Side-chain replacements in a nanobody designed against an excisionase family protein

The target was an excisionase family DNA-binding protein from Geodermatophilaceae.

Target sequence: MTTRATQGPDVGRSPLLTVAQAGEYLGTGERFIRRLITERRIAYVKVGKYVRLERSTLDTFVDAGRVHSQR

Starting nanobody, numbered sequentially along the chain: EVQLVESGGGTVQPGGSLRLSCEVSGTGFGIRRMGWDRQAPGKQRELVATILAGGSITYADSVKGRFAISRDKDKNTVYLEMNNLKPEDTAVYYCDVDVIDLDRMRVIHSWGQGTQVTVSS

Here is the predicted structure of the unmutated complex.
Amino acid sequence: MTTRATQGPDVGRSPLLTVAQAGEYLGTGERFIRRLITERRIAYVKVGKYVRLERSTLDTFVDAGRVHSQR
Amino acid sequence: EVQLVESGGGTVQPGGSLRLSCEVSGTGFGIRRMGWDRQAPGKQRELVATILAGGSITYADSVKGRFAISRDKDKNTVYLEMNNLKPEDTAVYYCDVDVIDLDRMRVIHSWGQGTQVTVSS
């Protein structure tokens, strides 16, 4: 039995977001999220029929794509 | 292409207040993160405050309780209300943003030219 600590190292503690919620989270809107899914640029999970995205996966997408543009 | 316009800097006495504004303009992007950095003469640039698209806010310890970040999503503008200003807050303040290029699916980090804040008696 694990202790009362609820943050296990190997399971996602990230909320599962709907496509709409993911779009709001990134600031892009849900059309962009659907495009990421269609183009296989982001992992998702299924809960029954429904597509969900882990917040940690969205964070990884942001971090992996970062480009600095200031001169 | 993303453009940033900062305003609101100036000179105030200790204990005074200022409000910085940064308007983000351009097309074809979503705004993931808006924030403020500062750089005092001879010092490294440091994070002051950040607000994410989802509303999550982070402050540097040195400004907690004195500064407040907010945004107006309709105007793509971020504000920094600075209260109880101290001489050590003297710095150039930079608006910085992470935007997502909707066509290229890339995150772009951009920052402005900065606005001077001076706190002196």

All structures and outcomes here came from computed predictions of the interface, and none was measured.

1. The first mutant was L102W, in CDR3. The leucine lay against target T28 and F32 and made a backbone hydrogen bond to R35. Predicted binding was greatly reduced, and the nanobody could not be placed reliably. Tryptophan was probably too bulky for this spot.

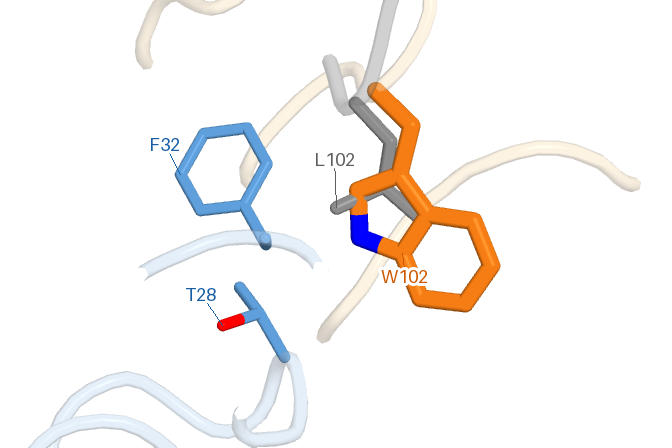
L102W beside target T28 and F32, with the old side chain in gray, the new one in orange and target residues in blue. Throughout, dashed lines are the polar contacts of just the one model drawn; some don't hold up in repeat predictions, and the text doesn't count them.

2. Next came G54S+I108M. G54, in CDR2, grazed target E24 and Y25, while I108, in CDR3, grazed target V67 and S69. The mutant was less likely to bind, by the model, than the starting design. No dependable complex emerged, and such light contacts did not reveal which replacement was responsible.

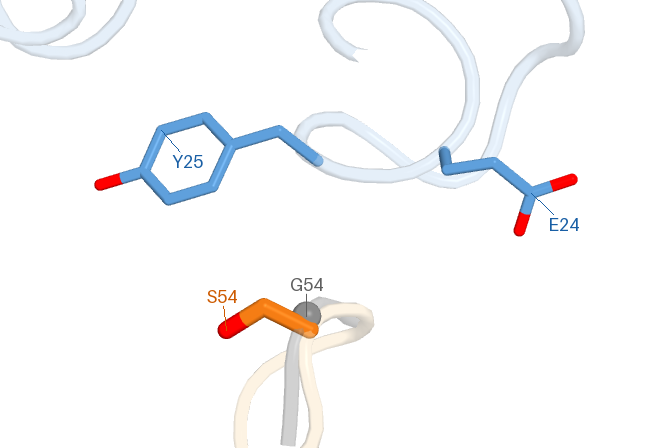
G54S near target E24 and Y25.

3. G54H+M105E changed the same glycine along with CDR3's M105, which rested on target F32, R35, L36, E39 and R41. The pair was predicted to be very harmful. Its binding geometry was uncertain, but glutamate plausibly suffered beside hydrophobic F32 and L36 and acidic E39. The histidine may also have contributed.

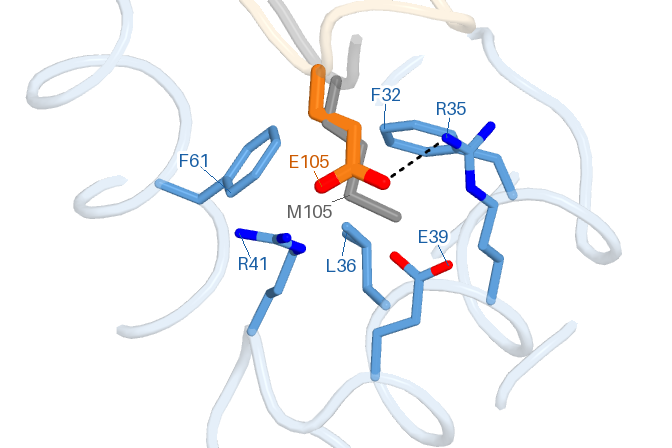
M105E among target F32, R35, L36, E39, R41 and F61.

4. R32Y+H109R altered two loops. In CDR1, R32 touched target Y25, L26 and V62, hydrogen-bonded to Y25 and formed a salt bridge with D59. In CDR3, H109 leaned on and hydrogen-bonded to target H68, and paired its backbone with V67 and S69. Predicted binding improved, making this the running best. Y32 kept the packing without the polar bonds, while R109 kept the backbone pairing and lay against target R66 and H68. Binder R33 also no longer sat near the like charge of target R66. That relief, or an aromatic ring suiting a hydrophobic patch, could explain the gain, though neither replacement was tested alone.

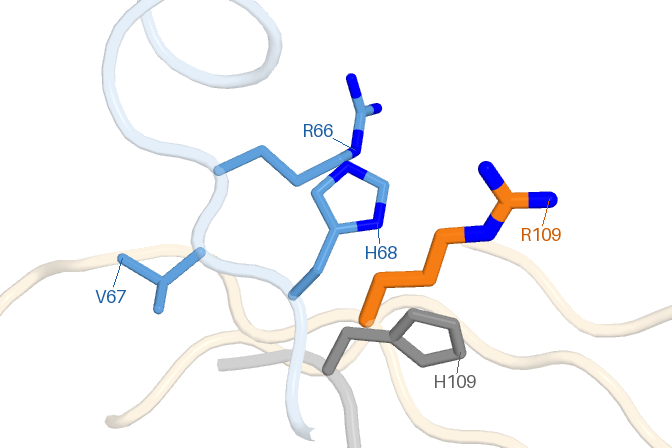
H109R alongside target R66, V67 and H68.

5. M105E+I108K put charges where methionine had covered the target helix around F32 and L36 and isoleucine had brushed V67 and S69. Predicted binding fell sharply against the running best, and no reliable arrangement was found. This second loss with E105 suggested that the helix preferred a nonpolar partner, although the lysine's share was unknown.

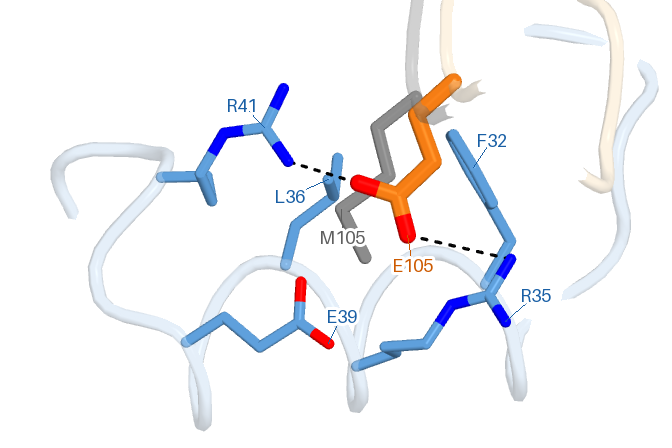
M105E facing target F32, R35, L36, E39 and R41.

6. In G54I+I100P, the glycine near target E24 and Y25 changed together with CDR3's I100, which sat on target L26, T28 and F32. The model judged this mutant far less likely to bind and could not settle its position. Proline may have distorted the loop and removed hydrophobic packing, or position 54 may have needed glycine's flexibility.

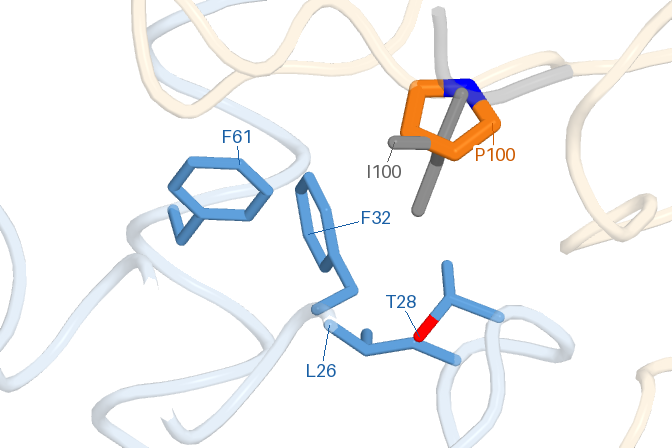
I100P laid onto the earlier design's pose, with target L26, T28, F32 and F61.

7. I31Q+V107N exchanged two hydrophobic side chains for amides. I31, in CDR1, skimmed target L26 and G27. V107, in CDR3, contacted target V62 and R66 and made backbone hydrogen bonds with G65 and V67. Predicted binding was reduced. Q31 stayed peripheral and binder I108 gained contact with target S69, but N107 lost the G65 bond while keeping its packing partners. That loss, or a polar group beside target V62, may have been the cost.

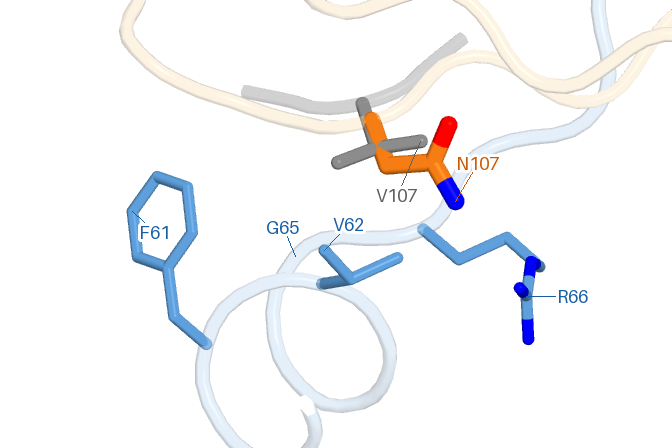
V107N with target F61, V62, G65 and R66.

8. D98E+I100Y lengthened the CDR3 aspartate that formed a salt bridge with target R66 and enlarged the isoleucine over target L26, T28 and F32. The combination was predicted to be strongly harmful, yielding no trustworthy complex. Since charge was conserved, extra size at either position was a likely cause.

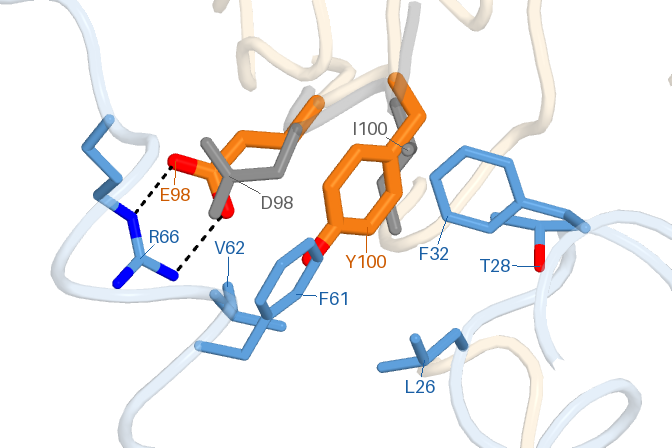
D98E+I100Y with target L26, T28, F32, F61, V62 and R66.

9. M105I, on its own, replaced the methionine lying across target F32, R35, L36, E39 and R41. By the model, this mutant was more likely to bind, and it became the running best. Isoleucine traded the contact with target E39 for one with F61, so its branched shape seemingly fitted the hydrophobic part of the surface better. The gain came even though binder R109 lost its contact with target R66 and its backbone bonds to V67 and S69.

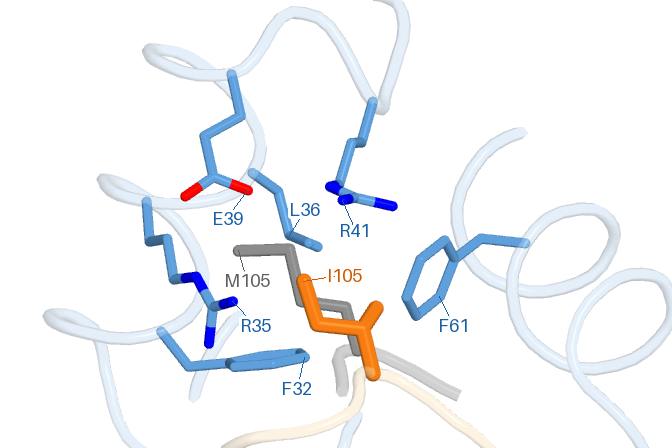
M105I amid target F32, R35, L36, E39, R41 and F61.

10. I108Q changed a residue that now only brushed target V67. Predicted binding was greatly reduced. Glutamine made no lasting contact with the target, but losing so faint a touch did not explain so large a drop.

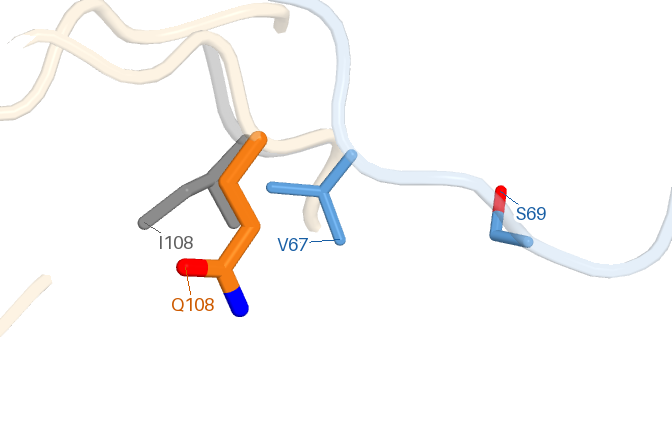
I108Q near target V67 and S69.

11. I105Y+V107Q replaced the isoleucine nestled by target F32, L36 and F61 and the valine against target V62, G65 and R66. The mutant was much less likely to bind, according to the model, and its placement was uncertain. Tyrosine may have crowded the first site, or glutamine may have been too long and polar for the second.

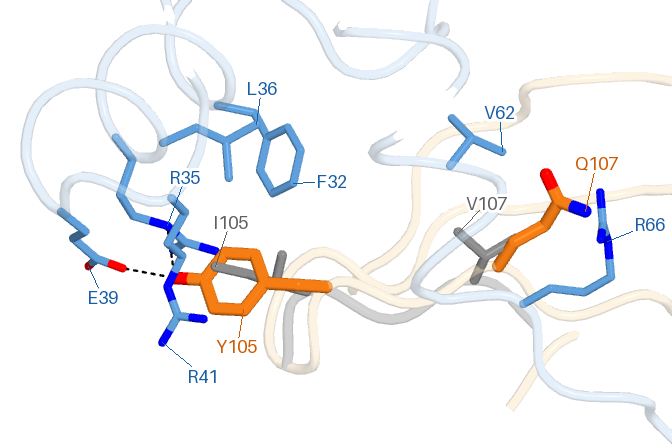
I105Y+V107Q with target F32, R35, L36, E39, R41, V62 and R66.

12. I100F+V107I added hydrophobic bulk where I100 met target L26, T28 and F32 and V107 met target V62, G65 and R66. Predicted binding dropped steeply. F100 reached further, to target F61 and V62, while I107 kept both backbone bonds but no longer packed against G65. Touching more residues evidently did not ensure a better fit, perhaps because the larger groups competed for room around target V62.

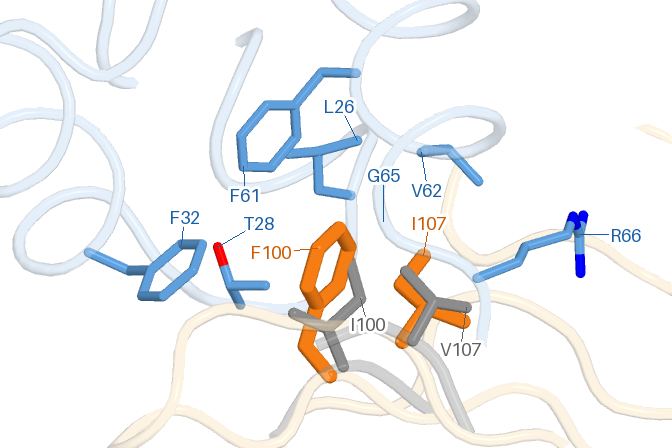
I100F+V107I against target L26, T28, F32, F61, V62, G65 and R66.

13. I31G+V107L followed. In the running best, I31 shared a backbone hydrogen bond with target G27, as V107 did with target G65 and V67. These replacements were predicted to be very harmful, leaving no well-defined complex. Both removed beta-branched residues, which favor an extended backbone and might have held those bonds in place.

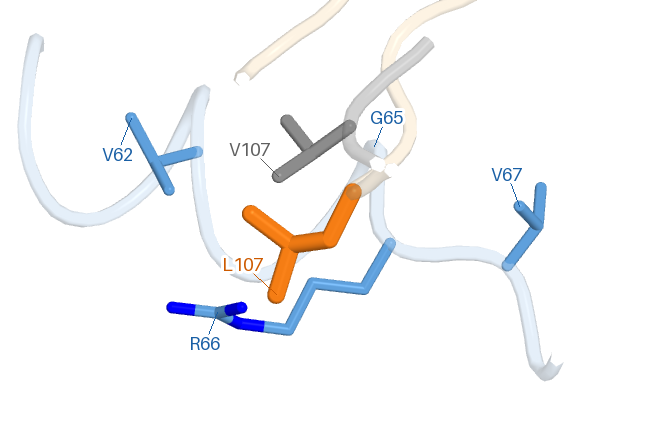
V107L laid onto the earlier design's pose, with target V62, G65, R66 and V67.

14. G30N+D98N changed a CDR1 glycine lightly touching target G27 and T28 and the aspartate paired with target R66. The model rated binding far less likely and gave no dependable orientation. Neutral asparagine could not keep the salt bridge, a plausible cause, though losing the glycine could also have mattered.

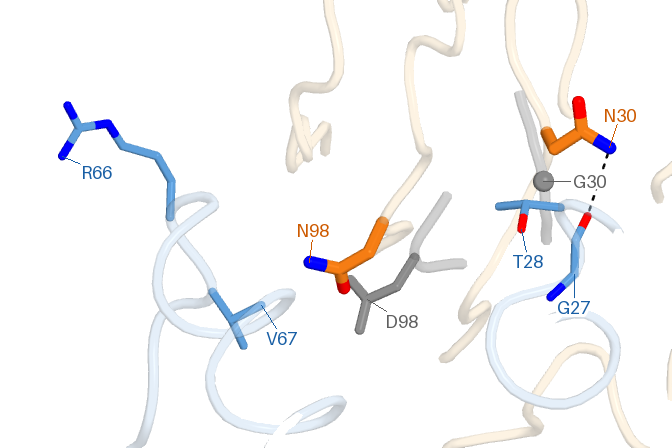
G30N+D98N with target G27, T28, R66 and V67.

15. R106W+R109K replaced two CDR3 arginines, the first resting on target V67 and the second just reaching target S69 and Q70. Predicted binding was reduced. W106 still lay on V67, and K109 found no consistent partner. These small contact changes left the cause unclear.

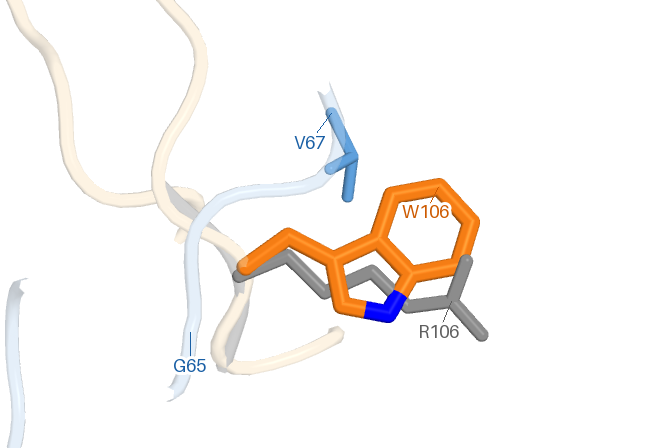
R106W beside target G65 and V67.

16. S110Y enlarged a CDR3 serine that had no regular contact with the target. Predicted binding was essentially unchanged, and the running best kept its serine. Tyrosine did not engage the target either, which probably made it harmless.

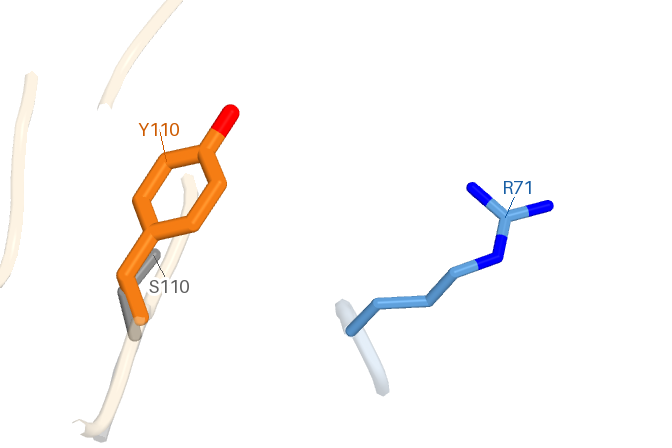
S110Y shown with target R71.

17. R106V+I108M changed the residues flanking binder V107, where R106 lay on target V67 and I108 only grazed it. The pair was predicted to be helpful and was carried forward. Both V106 and M108 now packed against V67, suggesting better hydrophobic cover for that target valine. Neither could be credited alone, and I108M had earlier accompanied a loss when paired with G54S.

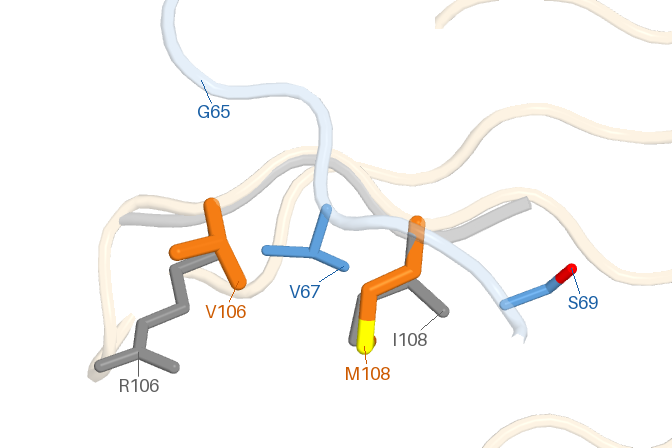
R106V+I108M around target G65, V67 and S69.

The best design overall carried R32Y+M105I+R106V+I108M+H109R. Its predicted binding was greatly improved over the start, and its interface was modelled with confidence.

Final sequence: EVQLVESGGGTVQPGGSLRLSCEVSGTGFGIYRMGWDRQAPGKQRELVATILAGGSITYADSVKGRFAISRDKDKNTVYLEMNNLKPEDTAVYYCDVDVIDLDRIVVMRSWGQGTQVTVSS

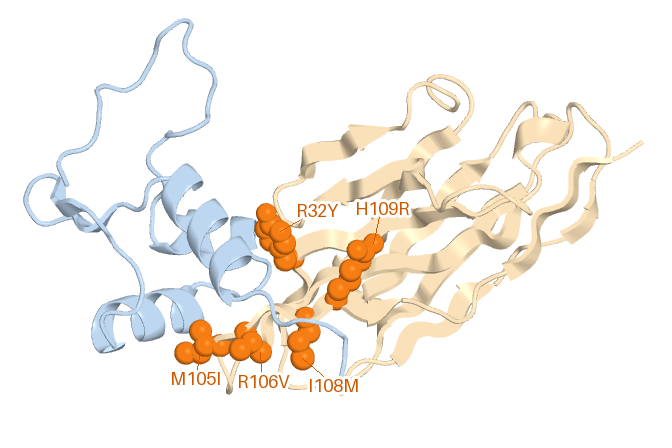
The whole final complex, with the target in pale blue, the binder in pale orange and side chains that differ from the start as orange spheres.

Against this target, the predictions favored a CDR3 with moderately sized aliphatic side chains. Binder I100, L102 and I105 surrounded target F32, with I105 also reaching L36 and F61. Binder V107 sat against target V62 and paired its backbone with G65 and V67, while its nonpolar neighbors V106 and M108 covered V67. From CDR1, Y32 added aromatic packing on target L26 and V62. The polar anchors were binder D98's salt bridge to target R66 and backbone hydrogen bonds from binder I31 to target G27 and from binder L102 and D103 to target R35.

The predictions disfavored tryptophan at binder position 102 and glutamine at 108. Less certainly, because those replacements came in pairs, they also argued against aromatic rings at 100 or 105, proline at 100, glutamate at 105, and giving up G54, D98 or V107.